The target is dephospho-CoA kinase, the enzyme that catalyzes the last step of coenzyme A synthesis.

Target sequence: MIICVCGMIGAGKSLYCKGKNGIVSDCDELGDKEKQLDFTLENELKSENIYHITCYPTQKEREIFKNMDVKYIWINTTYSQCRNNILRRGRERDLKNMVAVLQRNEDILNRYLHSEIRFEVIDIFQTNERW

The site is a largely helical patch running from Ser80 to Leu102, together with the loop from Gln126 to Trp131. It mixes arginines and amides with exposed hydrophobic side chains. The binder is an 88-residue minibinder that faces this site with its second and third helices.

Starting sequence: MSEKELAAIKVLKIFEEFADKAKKAGNNEEKLAKVLHDFDKELEERFGDILTDRQVNKILDILYDFVFNGDTDNTFEKVYDIVMEENQ

A model of the two together, with the target as the first chain:
């Protein structure tokens, strides 16, 4: 099954996937979304679960996944918590462009709030966990 | 004075120092983001045994609001109260 792990930048999508039993498909590690999608499709039968990490699924992803065994989850981390996670992680790319990163998170959140997709909602930052 | 009260006073001094650094950064987005990042690292390094992630996140939110929305009469009182919270 493909598990589409969605959420804002800094929501903890990668943290959610740690310790899960399955293959992880992450655009940050694979270089671009096309390579990520190819990796997901190539490996979806090699494991019981494949975790496809995306902030919000593109139209192309939704069309391809439509005929497959797919579950959508939303990592329900608040906007301010995501901001703090980004600041605390301190990637130079993000620190140089925090306004743009936060504007993208506003767009991602808006897409989720108006989405027709039935997400399973997951909270992972109700505890004192660190990244 | 308790250990926690002493820590709260030290946290307030660090908060004031970094608030001043943020004001000096002006509208430079990168410098502001680095000040906030460095503040988090200072709290983690010096008070990681005393402050929970929840407390650090709340204090970081207050510094962020101070930098972007301005000072309130209660800023330092809020930071003190957060340090004095029970760990949950």
């Amino acid at each position: 099954m493909i598990i589409c792990v969605c959420g804002m930048i800094g929501a903890g999508k990668s943290l959610y996937c740690k310790g899960k039993n399955g293959i992880v498909s992450d655009c940050d590690e694979l270089g671009d979304k096309e390579k990520q999608l190819d990796f997901t499709l190539e490996n979806e039968l090699k494991s019981e679960n494949i975790y496809h990490i995306t902030c919000y699924p593109t139209q192309k992803e939704r069309e391809i996944f439509k005929n497959m065994d797919v579950k959508y989850i939303w990592i329900n981390t608040t906007y301010s918590q995501c901001r703090n996670n980004i600041l605390r992680r301190g990637r130079e790319r993000d620190l140089k462009n925090m306004v743009a990163v936060l504007q993208r998170n506003e767009d991602i959140l808006n897409r989720y709030l108006h989405s027709e997709i039935r997400f399973e909602v997951i909270d992972i930052f109700q505890t004192n966990e660190r990244w | 004075m308790s250990e926690k009260e002493l820590a709260a006073i030290k946290v307030l001094k660090i908060f004031e120092e970094f608030a001043d650094k943020a004001k000096k950064a002006g509208n430079n987005e990168e410098k502001l983001a680095k000040v906030l990042h460095d503040f988090d690292k200072e709290l983690e390094e010096r008070f990681g045994d005393i402050l929970t992630d929840r407390q650090v996140n709340k204090i970081l939110d207050i510094l962020y609001d101070f930098v972007f929305n301005g000072d309130t009469d209660n800023t330092f009182e809020k930071v003190y109260d957060i340090v004095m919270e029970e760990n949950q």

No binding measurements enter this account; every structure and outcome is a computed prediction. Each trial makes a substitution in the parent sequence, meaning the best design up to that point, and is compared with it.

Asp40Trp, placed in the parent sequence, is predicted to be unfavorable to binding. Asp40, in the binder's second helix, both packs against the target's Arg88 and forms a salt bridge with it. Tryptophan keeps the packing but has no charge to offer, and the lost ion pair probably explains the decline.

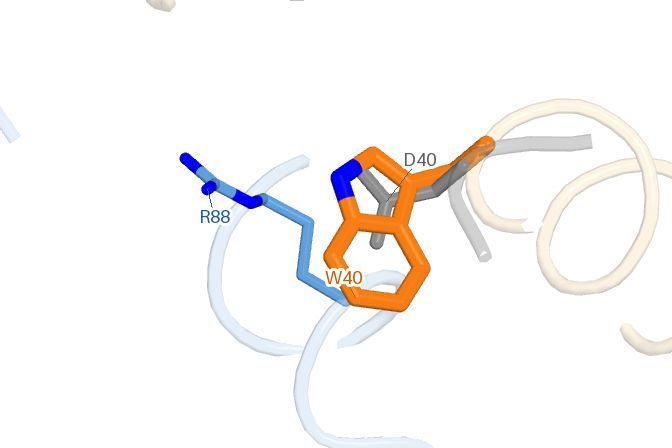
Asp40Trp beside the target's Arg88, with the old side chain in gray, the new one in orange and target residues in blue. Throughout, dashed lines are the polar contacts of just the one model drawn; a bond that most other predictions lack is treated as absent in the text.

Predicted binding by the Asn57Glu variant falls far behind that of the parent sequence. From the third helix, Asn57 hydrogen-bonds to the target's Gln81 and makes a backbone hydrogen bond with its Asn84. The variant cannot be placed on the target reliably. Glutamate is longer, charged and lacks a side-chain donor, any of which could upset this polar fit.

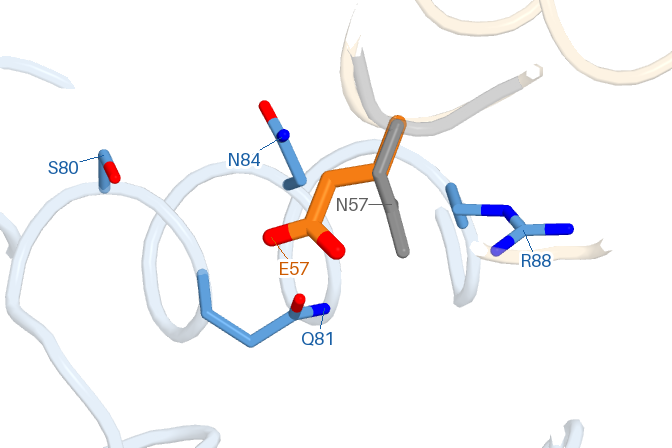
Asn57Glu laid onto the earlier pose, with the target's Ser80, Gln81, Asn84 and Arg88.

For Arg54Asn, the computed verdict on binding is favorable. In the third helix, Arg54 only grazes the target's Asn128, and asparagine likewise just brushes Gln126. Nearby, the binder's Asn57 trades its backbone hydrogen bond with the target's Asn84 for one between side chains, and the binder's Leu60 gains packing on Arg88. The benefit may be indirect, or may come from removing positive charge near an arginine-rich surface. Asn54 joins the parent sequence.

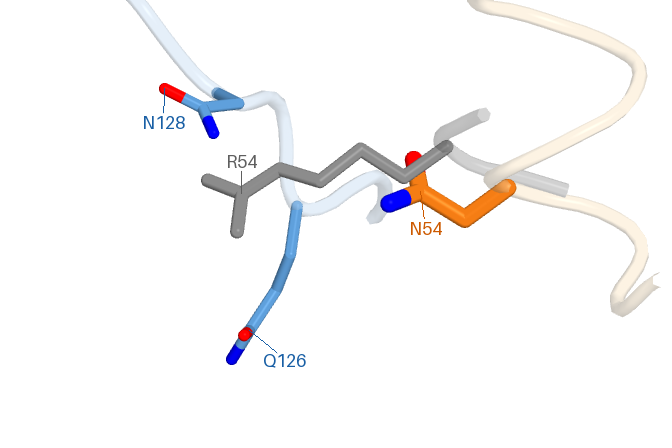
Arg54Asn with the target's Gln126 and Asn128.

Asp61Ser appears strongly unfavorable to binding in the model. Asp61, in the third helix, forms a salt bridge with the target's Arg83 and a hydrogen bond with its Asn84. With serine, no dependable binding arrangement emerges. A short, neutral hydroxyl presumably cannot replace a carboxylate that serves both partners.

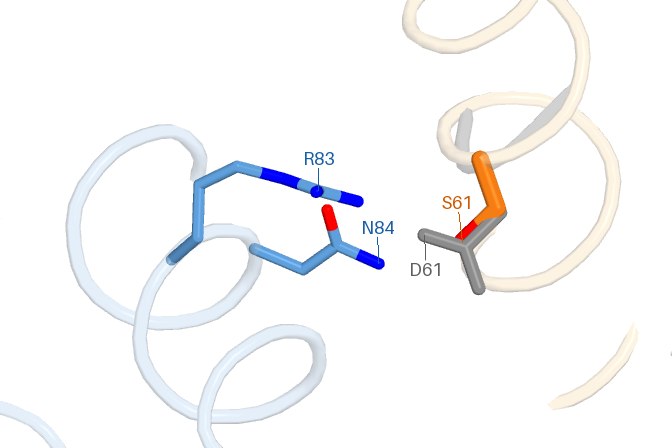
Asp61Ser laid onto the earlier pose, with the target's Arg83 and Asn84.

The Tyr64Trp variant is expected to bind less well than the parent sequence. Tyr64, further along the third helix, lies against the target's Arg83. Tryptophan keeps that contact, reaches Leu87 and hydrogen-bonds to Asn84. Elsewhere, however, the binder's Glu44 loses its salt bridge with the target's Arg88, and the binder's Lys58 comes away from Trp131. Those losses may outweigh the local gains.

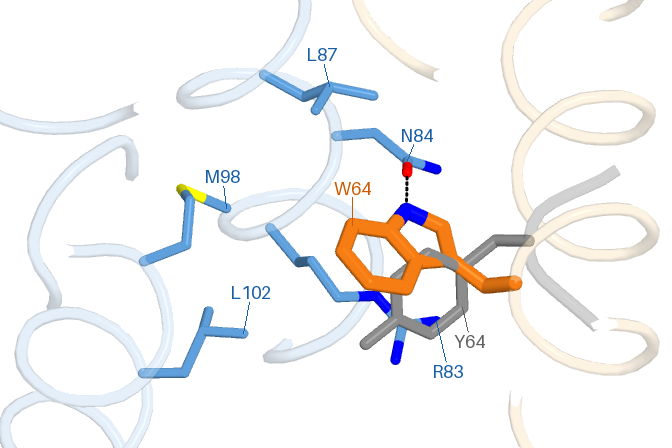
Tyr64Trp with the target's Arg83, Asn84, Leu87, Met98 and Leu102.

On Asp61His, the prediction for binding is strongly unfavorable. The binder adopts a different pose, in which histidine rests on the target's Val99 and the aspartate's bonds to Arg83 and Asn84 are gone. Taken with the serine variant, this suggests that the carboxylate at position 61 helps fix the orientation of the whole binder.

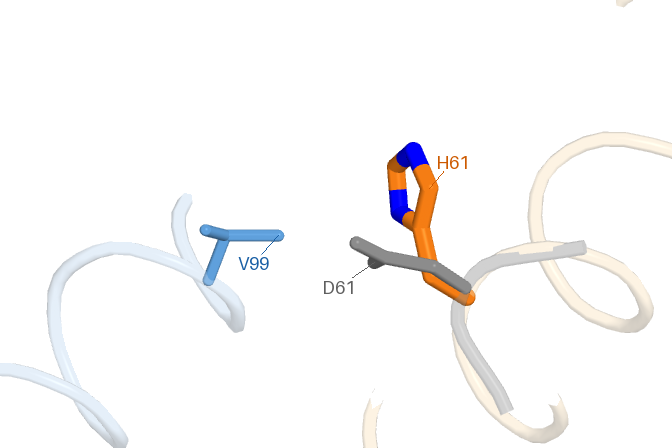
Asp61His with the target's Val99, the old binder laid onto the new pose.

Glu44Ile seems, by computation, to be favorable to binding. Glu44, in the second helix, forms a salt bridge with the target's Arg88, whereas isoleucine packs against that arginine. The binder's Asn57 gains a hydrogen bond to Arg88 and returns to a backbone bond with Asn84. Meanwhile the binder's Asp53 loses its own bridge to Arg88, and Lys58 leaves the target's Trp131. With Asp40 already supplying a countercharge, Arg88 may profit more from a hydrophobic neighbor than from further acids. Ile44 is carried forward.

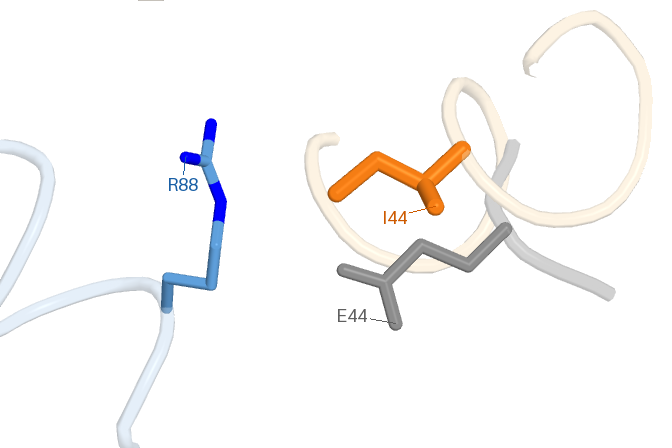
Glu44Ile with the target's Arg88.

Modelled binding by the Ala33Leu variant trails that of the parent sequence by a wide margin. Ala33, in the second helix, sits against the target's Leu95 and Met98. Leucine keeps both and adds Leu87, which the binder's Tyr64 now also touches. But the binder's Glu29 loses its packing on the target's Asn97 and Val99 and its hydrogen bond to the Met98 backbone. The larger side chain probably wedges this end of the helix away.

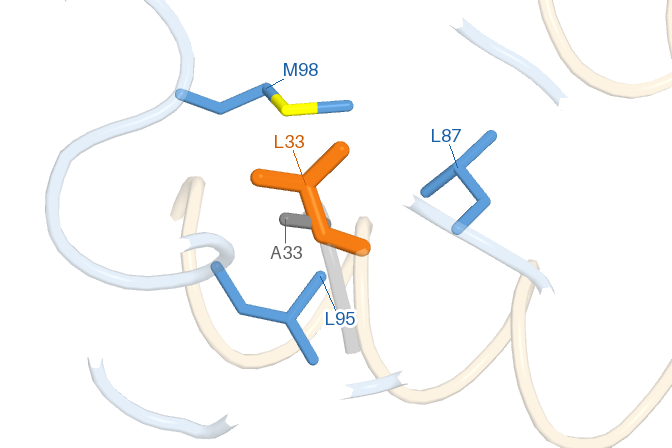
Ala33Leu with the target's Leu87, Leu95 and Met98.

The predicted effect of Leu60Glu on binding is strongly unfavorable. Leu60, in the third helix, packs against the target's Asn84 and Leu87, and the variant yields no trustworthy pose. Burying a carboxylate against a leucine costs hydration with little in return, which likely explains the result.

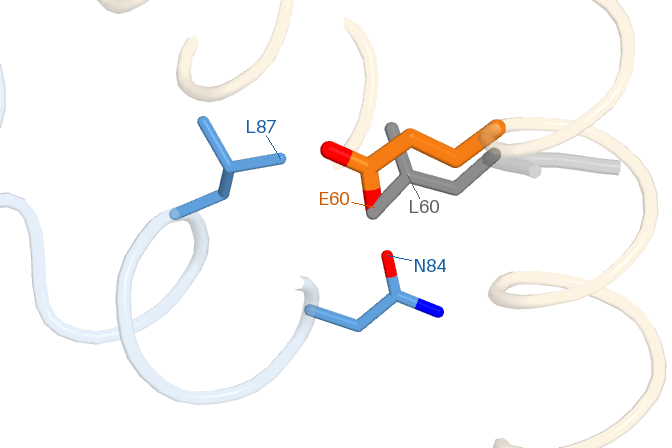
Leu60Glu laid onto the earlier pose, with the target's Asn84 and Leu87.

Tyr64Leu, in the model, looks unfavorable to binding. In the current parent sequence, Tyr64 spans the target's Arg83 and Leu102, while leucine reaches only Arg83. The binder's Asp53 regains its salt bridge with the target's Arg88, but this apparently does not make up for the loss of the broad ring.

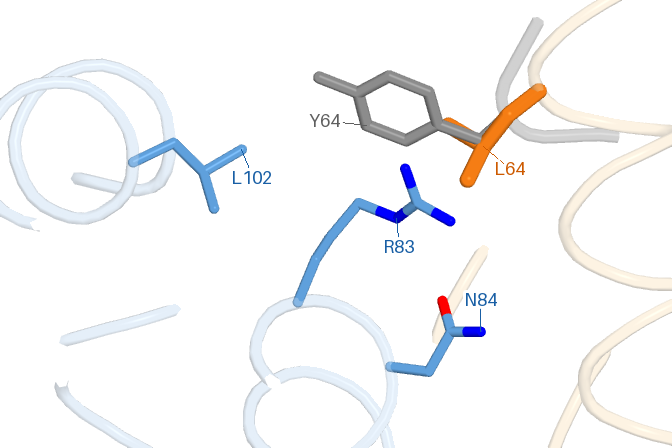
Tyr64Leu with the target's Arg83, Asn84 and Leu102.

The Glu29Arg variant is computed to bind more weakly than the parent sequence. Glu29, in the second helix, packs on the target's Asn97 and Val99 and hydrogen-bonds to the backbone of Met98 and Val99. Arginine retains only the Val99 packing. A carboxylate can accept hydrogen bonds from backbone NH groups and a guanidinium cannot, a likely reason for the difference.

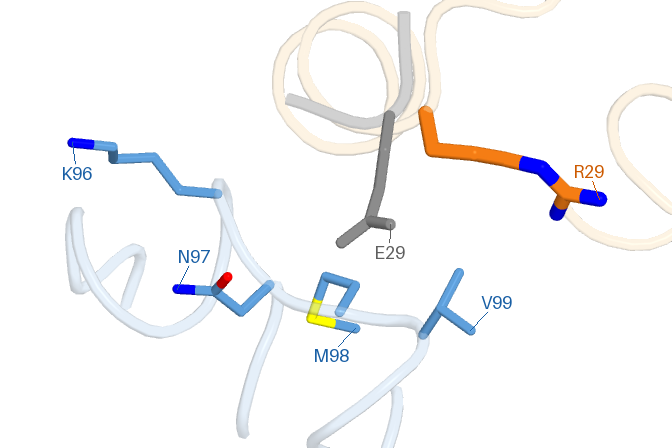
Glu29Arg with the target's Lys96, Asn97, Met98 and Val99.

For Thr52Trp, the predicted call on binding is neutral. Thr52, in the loop between the binder's second and third helices, rests on the target's Trp131. Tryptophan gives this up and merely skims Arg130, so the added bulk seems to find no surface to cover. The parent sequence keeps threonine.

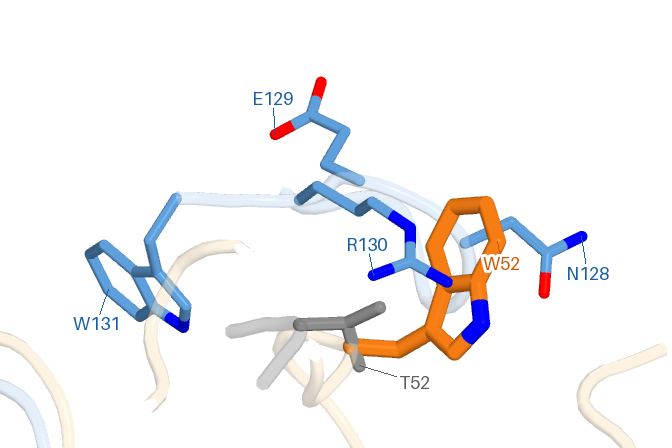
Thr52Trp with the target's Asn128, Glu129, Arg130 and Trp131.

Glu30Arg, introduced into the parent sequence, is expected to be unfavorable to binding. Glu30, in the second helix, packs on the target's Lys96 and lies close to the like-charged Glu92. Arginine keeps the packing and turns that apparent repulsion into a salt bridge, so the contacts do not explain the decline. Positive charge beside Lys96 is one possible cost.

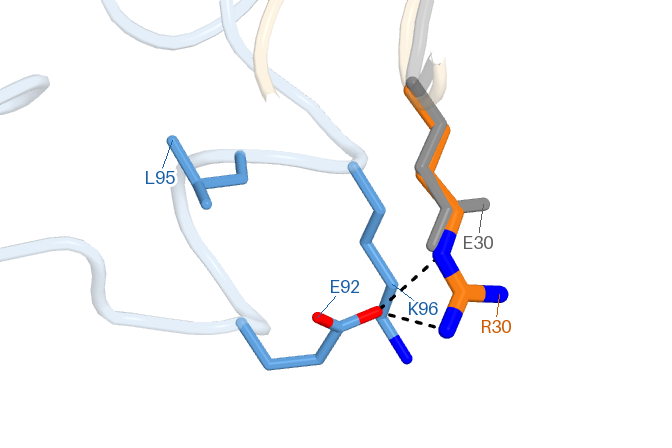
Glu30Arg with the target's Glu92, Leu95 and Lys96.

Predicted binding by the Asp53Lys variant surpasses that of the parent sequence. Asp53, at the start of the third helix, hardly reaches the target's Trp131. Lysine lies along Thr127, Glu129, Arg130 and Trp131, and makes both a salt bridge and a backbone-to-backbone hydrogen bond with Glu129.

Other binder residues engage this loop too. Ile44 packs on Trp131, Asp49 makes a backbone hydrogen bond with Arg130, and Asn54 pairs backbone to backbone with Thr127. The long, positively charged side chain appears to secure the target's loop as an extension of the interface. Lys53 enters the parent sequence.

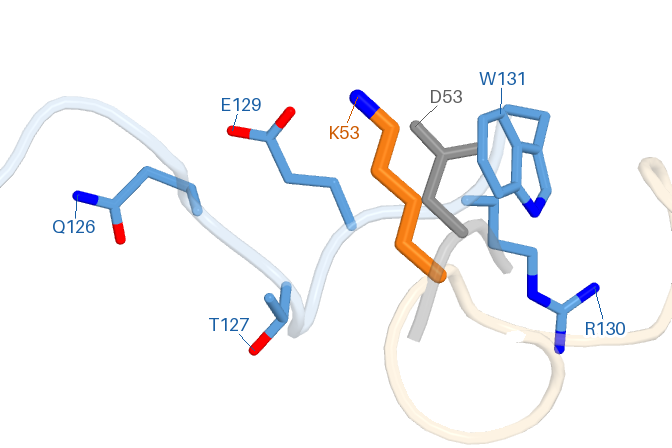
Asp53Lys with the target's Gln126, Thr127, Glu129, Arg130 and Trp131.

The computed assessment of Glu30Gln is neutral for binding. Glutamine keeps the packing on the target's Lys96 and removes the like-charge pairing with Glu92. Since neither neutralizing nor reversing the charge helps, that repulsion probably costs little. Glu30 stays.

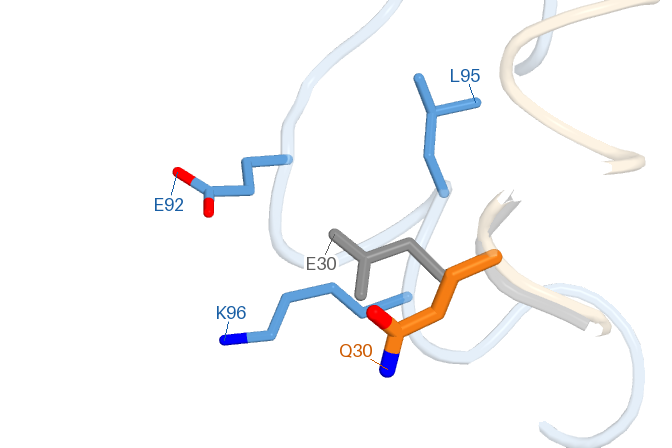
Glu30Gln with the target's Glu92, Leu95 and Lys96.

Tyr64Trp, placed this time in a parent sequence carrying Ile44 and Lys53, is predicted to be inconsequential for binding. Tryptophan keeps tyrosine's contacts with the target's Arg83 and Leu102 and adds Leu87 and Met98, while the binder's Lys53 slips off Thr127. The earlier penalty may be absent because there is no longer a Glu44 salt bridge to lose. The extra packing still brings no net gain, and tyrosine remains.

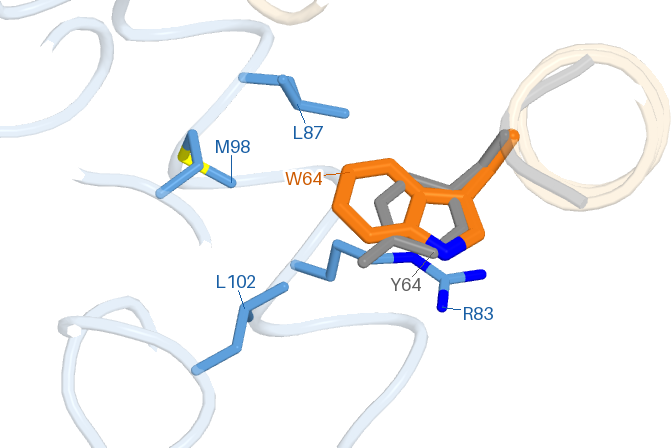
Tyr64Trp with the target's Arg83, Leu87, Met98 and Leu102.

Modelled binding by the Tyr64Glu variant falls short of that of the parent sequence. Glutamate packs on the target's Arg83 and forms a salt bridge with it, but gives up Leu102. At the target's loop, the binder's Leu51 gains a backbone hydrogen bond with Trp131, while Asp49 loses its bond with Arg130, and Lys53 and Asn54 lose their contacts with Thr127. As with leucine, the missing aromatic surface seems to matter.

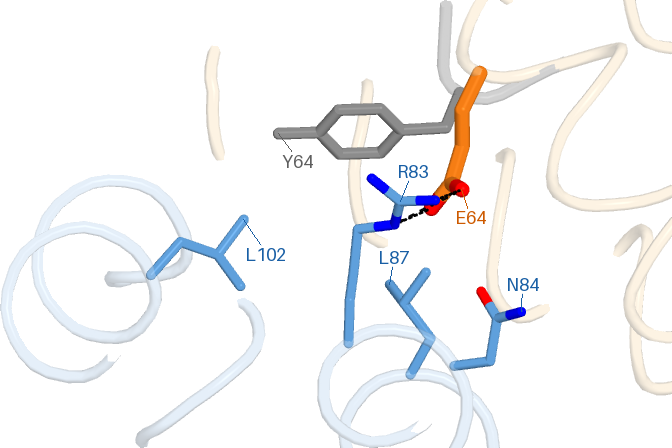
Tyr64Glu with the target's Arg83, Asn84, Leu87 and Leu102.

The best design overall carries Glu44Ile + Asp53Lys + Arg54Asn. It is predicted to bind far better than the starting design, and its interface is modelled with confidence.

Final sequence: MSEKELAAIKVLKIFEEFADKAKKAGNNEEKLAKVLHDFDKELIERFGDILTKNQVNKILDILYDFVFNGDTDNTFEKVYDIVMEENQ

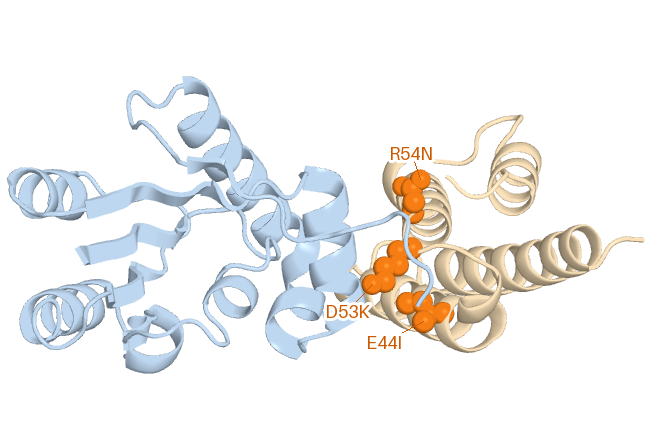
The whole final complex, with the target in pale blue, the binder in pale orange and the side chains that differ from the start as orange spheres.

Against this target, the predictions favor a binder with a closely fitted core. It has aspartate at 61 for the target's Arg83 and Asn84, asparagine at 57 for Gln81, Asn84 and Arg88, and leucine at 60 against Leu87. The target's Arg88 is best served by an acid at binder position 40 and a hydrophobic side chain at 44. Toward Leu95, Met98 and Val99, the preference is for a small residue at 33 and glutamate at 29. Position 64 suits a large aromatic ring, with tyrosine at least as good as tryptophan. At the target's loop, lysine at 53 pairs with Glu129, and asparagine is preferred to arginine at 54.

The predictions argue against removing the carboxylates at 40 and 61, putting acids at 57, 60 or 64, enlarging 33, and placing arginine at 29 or 30. Glutamine at 30 and tryptophan at 52 are tolerated without benefit. A new contact or salt bridge is not enough by itself, and is best judged together with what shifts across the rest of the interface.